Mutants of a minibinder against a DUF4332 domain-containing protein

The starting design is a 76-residue minibinder that lays two helices against a DUF4332 domain-containing protein from Actinomycetes. Every structure and binding outcome here is a computed prediction, and none has been measured experimentally.

Target sequence, possibly one domain of the protein: MTGPDQIMGFLGGTAGPEWVRVGVDAVSAQLWTILGVPPDLASRLQRDGIKPGEVIDEWWRAGVPLPEVAAWLAADLTCDEALEQRADGVGPERARAFGALRDLPGVDDI

Starting design: SREEYYKLKIVDIITKFFNRVLDDYSENDNKPGYAMSESDASKFAELSALFIEFIQNPGMSSEEVYLRAKKILERP

Backbone model:
Amino acid sequence: MTGPDQIMGFLGGTAGPEWVRVGVDAVSAQLWTILGVPPDLASRLQRDGIKPGEVIDEWWRAGVPLPEVAAWLAADLTCDEALEQRADGVGPERARAFGALRDLPGVDDI
Amino acid sequence: SREEYYKLKIVDIITKFFNRVLDDYSENDNKPGYAMSESDASKFAELSALFIEFIQNPGMSSEEVYLRAKKILERP
Repeated sequence: MTGPDQIMGFLGGTAGPEWVRVGVDAVSAQLWTILGVPPDLASRLQRDGIKPGEVIDEWWRAGVPLPEVAAWLAADLTCDEALEQRADGVGPERARAFGALRDLPGVDDI
Repeated sequence: SREEYYKLKIVDIITKFFNRVLDDYSENDNKPGYAMSESDASKFAELSALFIEFIQNPGMSSEEVYLRAKKILERP
């Protein structure tokens, strides 16, 4: 169930155990859940000073489909970097793989 | 385009509300007995649900989503 009961549960009780474990408050956890960002990634982003409301604002205005945002964040790209990859026709999974492969000989011939 | 115009309007009103709620909650994190107002809690829950619905159903009219969000926010 999504809606008022779910949000009231967060505010009147603890976030789910996975969110409590990583130290993310219930309100932030709800917004990260809406974005599809898992608890471990969300915790890392918050440690880096990135808040979920800021992610929604920046990436949505930039025209990135919101279902893709979690994957771009998992690839450790900023919004501007993701826009550059999208302009080249590269998705987040491929961008993540290119980063991992770039240290291998011969990869740049693709 | 008309869809892009309303999409940006949705972003404006929803992210302003979400960020205000986050700021209020953060500023009162260490205060005993603090609770989000029932009005804000209800609006947060309803806007969150609408936002999820829009994300999961990209064919929804941005204008209709904007009007629903505005109606929620204008409630006393």

Residues belong to the binder unless marked as the target's. K7, I10 and V11 of helix 1 gather around target W60 with F51 and F54 of helix 2, while D12 forms a salt bridge with target R61. Further along, F18, L22 and F44 cover a nonpolar patch that includes target V27, L31 and I56. Each mutant is made from and compared with the reference, the best design so far, which is initially the starting design.

What does T15I/F44N do to the starting design?

Result: Predicted binding is reduced. In the reference, T15 lies against target I56 and D57, and F44 against target V27, Q30 and L31. The mutant cannot be placed reliably. A small polar asparagine probably covers that patch poorly, though T15I may contribute.

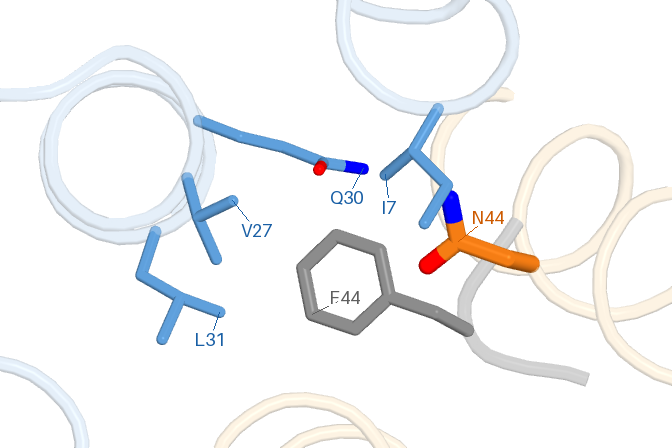
F44N beside target V27, Q30 and L31, with the old side chain gray, the new one orange and target residues blue. Dashes in these pictures mark polar contacts in a single prediction; the text counts only contacts that most of the models share.

How does F44N/F51I fare?

Result: The modelled interface deteriorates, leaving no dependable binding arrangement. Besides the ring at 44, helix 2 loses the one that meets target I34, I56, W60 and L66. The loss of nonpolar surface is a plausible cause.

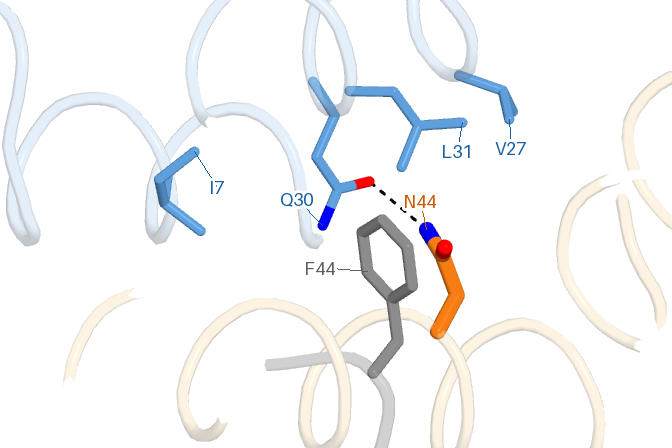
F44N with target I7, V27, Q30 and L31.

What follows from F18V/A45Y?

Result: Predicted affinity is lower, and the binder's position becomes uncertain. F18 rests on target L31 and I56, which valine may be too short to reach. A45, on helix 2, only grazes target I7 before its replacement by a much larger ring.

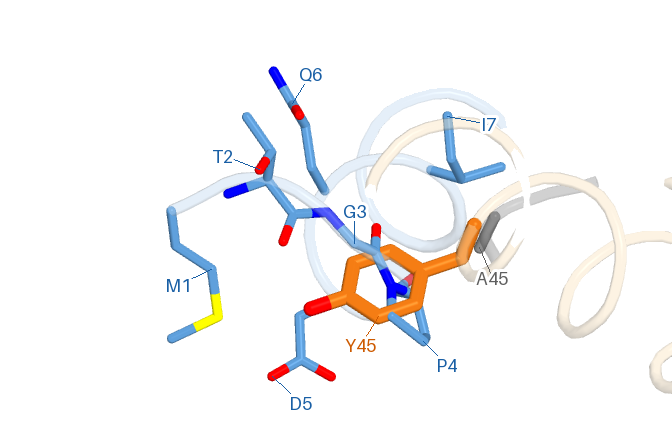
A45Y near target P4 and I7, overlaid on the reference pose.

What is the effect of D12R/L22P?

Result: The pair is predicted to be deleterious, and no clear pose emerges. Arginine puts a positive charge where D12 pairs with target R61. Proline replaces a leucine touching target V27, S28 and L31, and may distort helix 1. Either could be responsible.

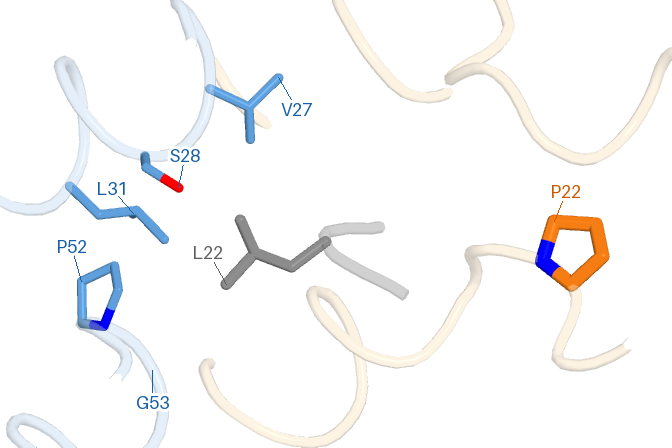
L22P near target V27, S28 and L31, overlaid on the reference pose.

How does D12Q/A41M compare?

Result: Predicted affinity decreases, and the model cannot settle on a complex. Neutral glutamine cannot keep the salt bridge to target R61. On helix 2, methionine might crowd target I7, M8 and L11, which A41 just brushes.

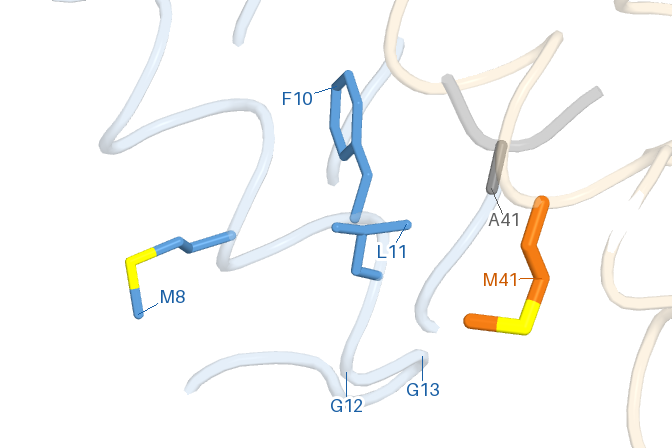
A41M beside target M8, F10 and L11.

What happens with F18E/Y25H?

Result: Predicted binding is reduced, with no trustworthy placement. Glutamate would bring a charge against nonpolar target L31 and I56, which is probably costly. Histidine replaces the helix 1 tyrosine lying on target D25 and V27.

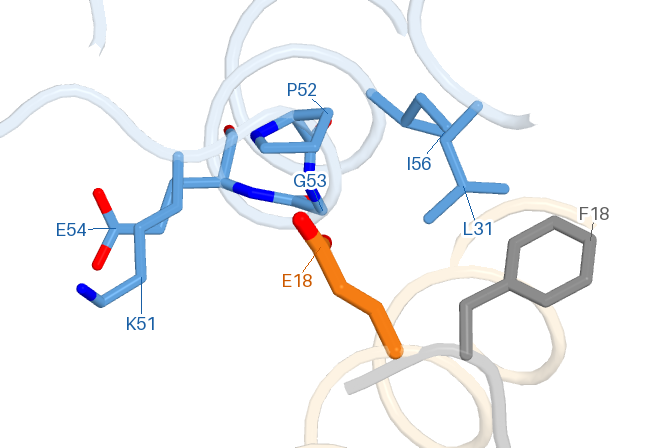
F18E near target L31 and I56, overlaid on the reference pose.

And with F18Y/M36R?

Result: The modelled interface deteriorates, and the new contacts cannot be read reliably. Tyrosine adds a hydroxyl near target L31 and I56, while arginine replaces a loop methionine resting on target L11. Both add polarity at nonpolar contacts, which may explain the loss.

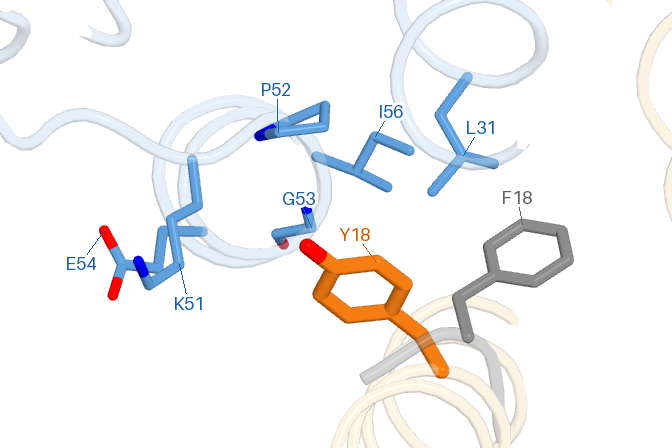
F18Y near target L31 and I56, overlaid on the reference pose.

What does Y25H/A45Y do?

Result: Predicted binding is essentially unchanged, and the reference stays. H25 keeps the contacts with target D25 and V27, and Y45 settles against target I7 and L11 without a net gain. This tolerance suggests that the mutations at 18 drive the losses in F18V/A45Y and F18E/Y25H.

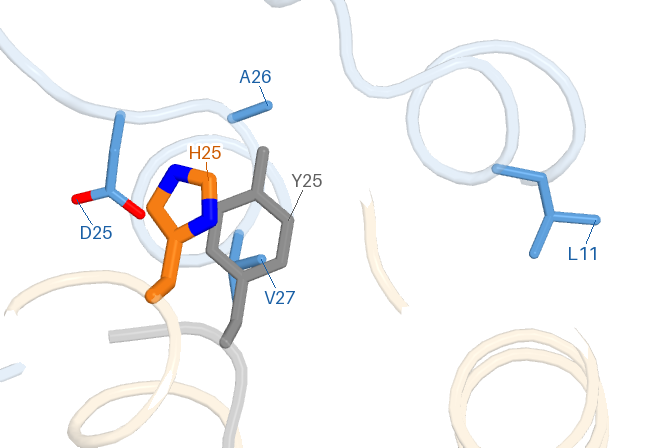
Y25H beside target D25, A26 and V27.

How does N19R/A49D fare?

Result: Predicted affinity is lower, and the docking is uncertain. N19 sits against target G53, where arginine may be too bulky. A49, on helix 2, has no consistent partner, so the contacts say little about its role.

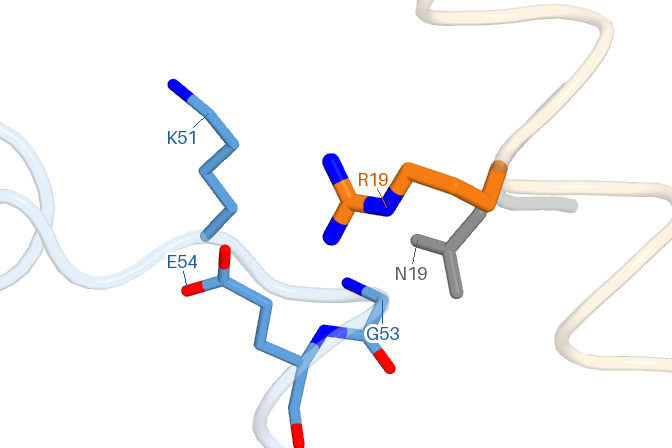
N19R near target K51, G53 and E54, overlaid on the reference pose.

What comes of K7R/F51L?

Result: Predicted affinity is much higher, and this mutant becomes the reference. Like lysine, R7 lies against target W60, but it also hydrogen bonds to the backbone of target W60 and R61. Arginine's guanidinium group is well suited to backbone carbonyls near a helix end. L51 keeps target I34 and W60 while giving up target I56 and L66, and L22 gains contact with target P52. The hydrogen bonds are an appealing explanation, but neither mutation is tested alone.

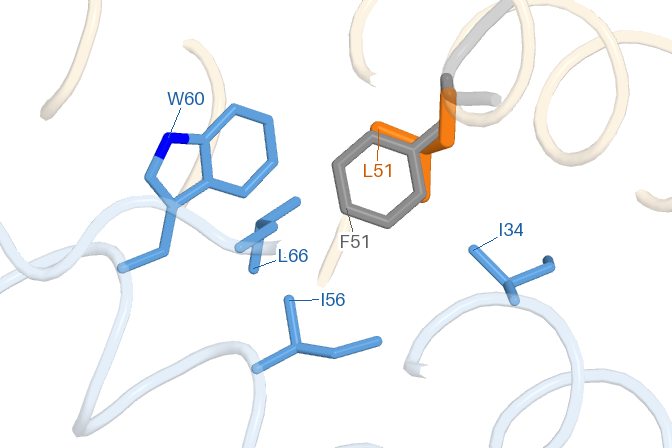
F51L among target I34, I56, W60 and L66.

What does R7K/D12P do to this reference?

Result: The modelled interface deteriorates sharply. K7 still meets target W60 but lacks the backbone hydrogen bonds, and P12 trades the salt bridge for a faint touch on target R61. Losing these polar links probably matters, and proline may also strain helix 1.

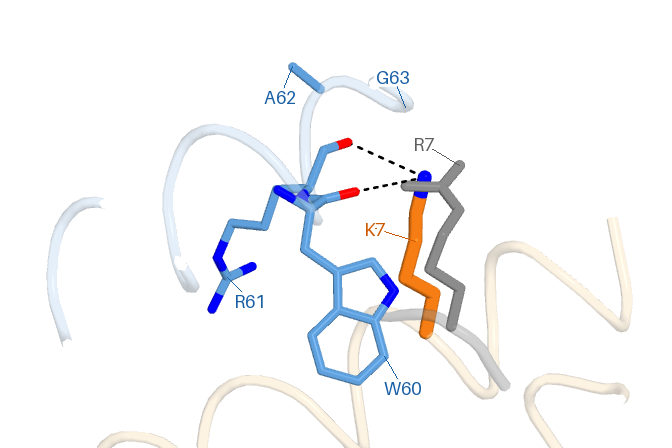
R7K beside target W60 and R61.

How about R7K/V11A?

Result: Predicted binding is greatly reduced. K7 loses the hydrogen bonds and hardly reaches target W60. A11 keeps target W60 and R61 but drops valine's contact with target D57, and the salt bridge from D23 to target K51 disappears. Together the mutations seem to loosen helix 1, even with L51 present.

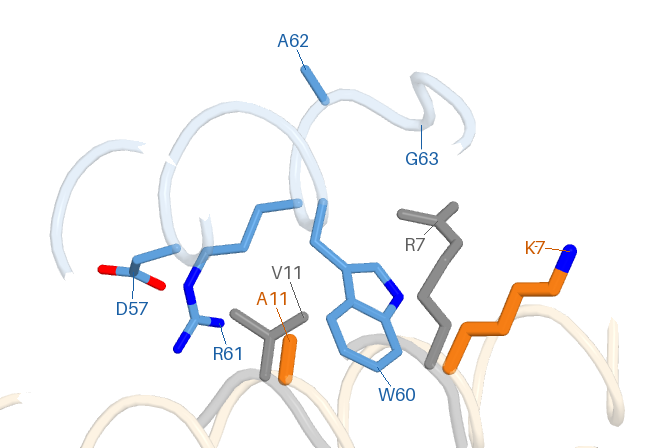
V11A and R7K with target D57, W60 and R61.

What is the effect of V11P/I52Q?

Result: The pair is predicted to be strongly deleterious. P11 loses target D57, Q52 on helix 2 only skims target I34 where isoleucine sat firmly, and R7 no longer lies against target W60. A new hydrogen bond from T15 to target D57 does not compensate. Proline may be disturbing the helix that presents R7.

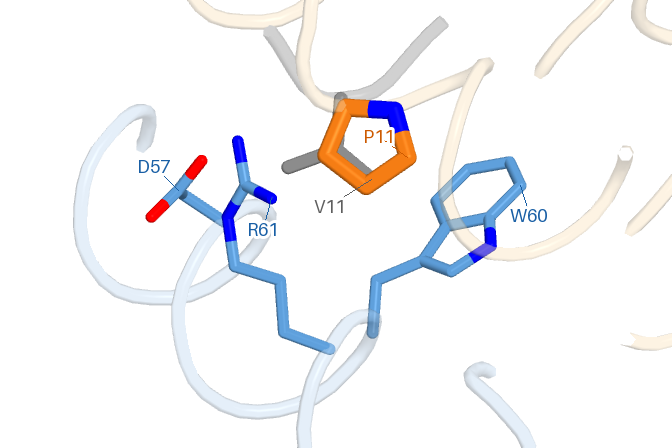
V11P beside target D57, W60 and R61.

How does R7Q/V11F compare?

Result: Predicted affinity decreases steeply, and no reliable complex is obtained. Glutamine lacks arginine's reach and charge, and phenylalanine may overfill the space valine occupies among target D57, W60 and R61.

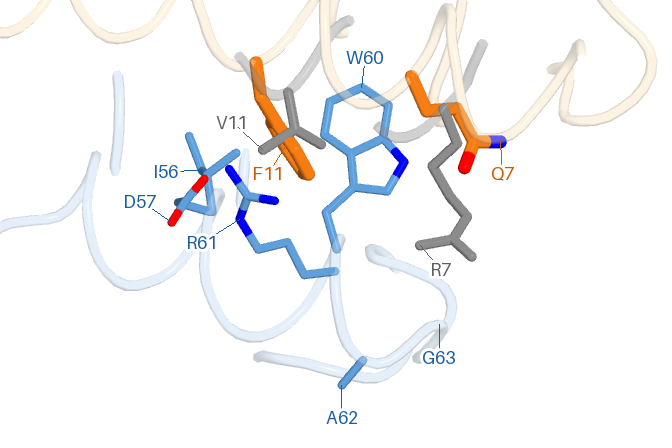
V11F and R7Q with target D57, W60 and R61.

What happens with D12E/F18S?

Result: Predicted affinity is far lower, with the pose unresolved. Glutamate retains the charge that pairs with target R61, on a longer side chain. Serine removes the ring covering target L31 and I56, the likelier cause given the other mutants at 18.

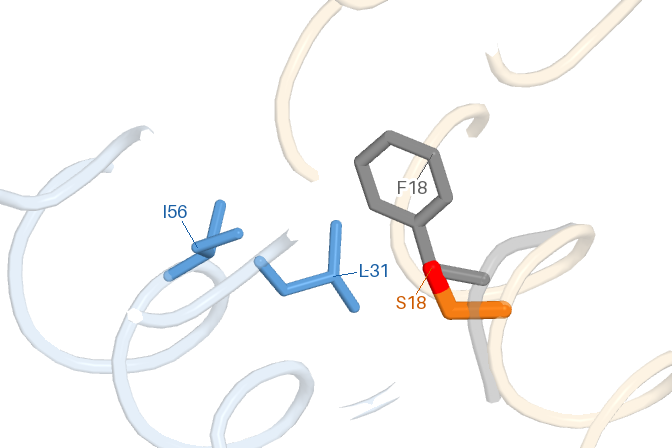
F18S near target L31 and I56, overlaid on the reference pose.

What follows from V21G/A45P?

Result: Predicted binding is severely reduced, and the binder has no well-defined position. V21 and A45 make only glancing contact with target V27 and L11 respectively, so lost contacts explain little. Glycine and proline both disfavor helices and may undermine the fold.

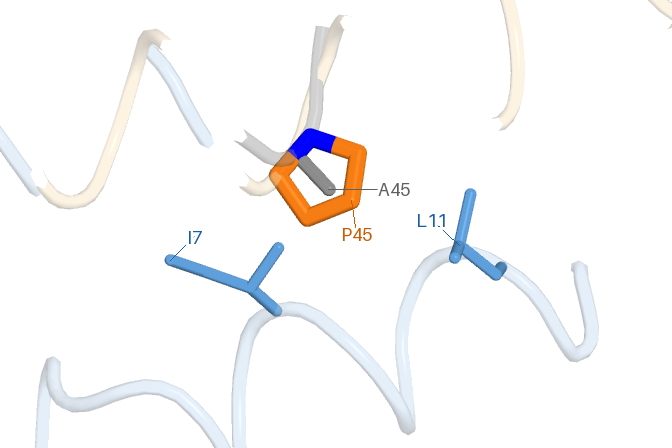
A45P near target I7 and L11, overlaid on the reference pose.

How does L22V/D29K fare?

Result: The modelled interface improves, making this the new reference. L22 lies on target V27, S28, L31 and P52, whereas V22 keeps only light contact with target V27, S28 and L31. In the loop, D29 has no steady partner, but K29 reaches target D25. A positive charge near that aspartate may outweigh the lost packing, though the two effects are not separated.

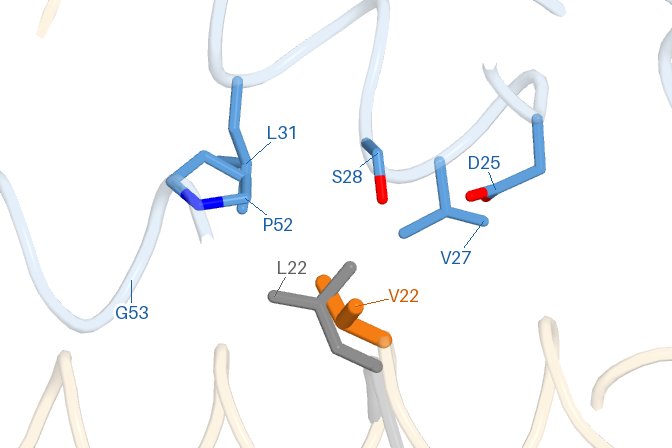
L22V beside target V27, S28, L31 and P52.

What does T15S/I52Q do?

Result: The pair is predicted to be neutral and is not kept. S15 holds target D57 but loses target I56, and Q52 has little contact with target I34. Elsewhere, N19 gains a hydrogen bond to the backbone of target E54 and L51 reaches target L66, perhaps offsetting those losses.

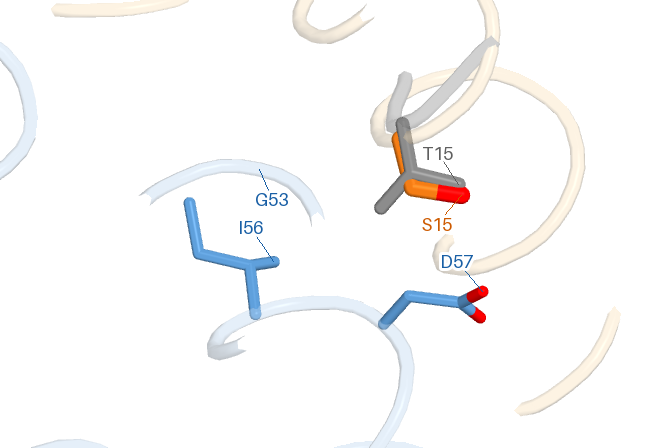
T15S beside target G53, I56 and D57.

What comes of T15S/S37D?

Result: Predicted binding is about the same, so the reference stands. S15 again loses target I56 while N19 bonds to the backbone of target E54. Loop position 37 makes no lasting contact as either serine or aspartate.

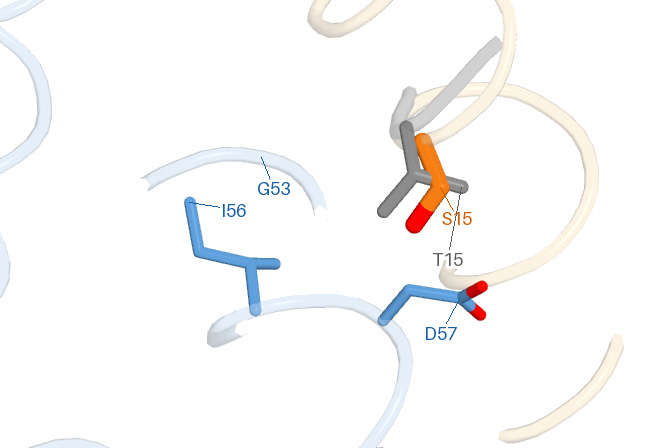
T15S with target G53, I56 and D57.

The best design overall carries K7R/L22V/D29K/F51L, with a confidently modelled interface and much higher predicted affinity than the start.

Final design: SREEYYRLKIVDIITKFFNRVVDDYSENKNKPGYAMSESDASKFAELSALLIEFIQNPGMSSEEVYLRAKKILERP

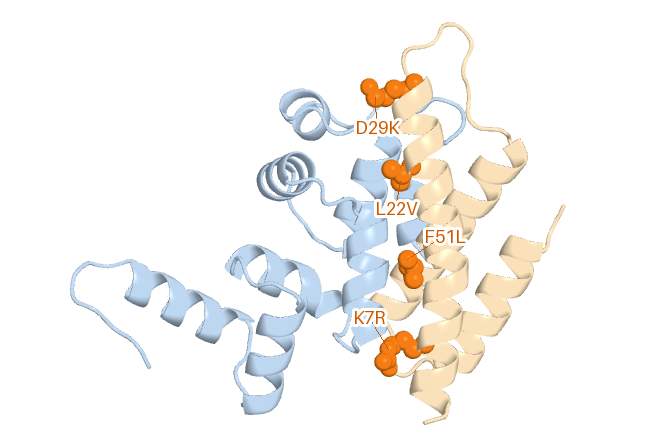
The final complex, with the target pale blue, the binder pale orange and side chains that differ from the start as orange spheres.

The predictions favor a binder that surrounds target W60 and R61: arginine at 7 for backbone hydrogen bonds, a compact valine at 11, an acid at 12, and nonpolar support from I10, I14, L51 and F54. They also favor phenylalanine at 18 and 44 over the patch around target L31, and lysine at 29 near target D25 together with valine at 22. Because the mutations come in pairs, these individual preferences remain inferences.

Positions 15, 25, 37, 45 and 52 accept some change with little predicted effect. The things to avoid, according to the predictions, are proline or glycine within the helices, smaller or more polar side chains at 18 and 44, and losing the arginine at 7 or the negative charge at 12.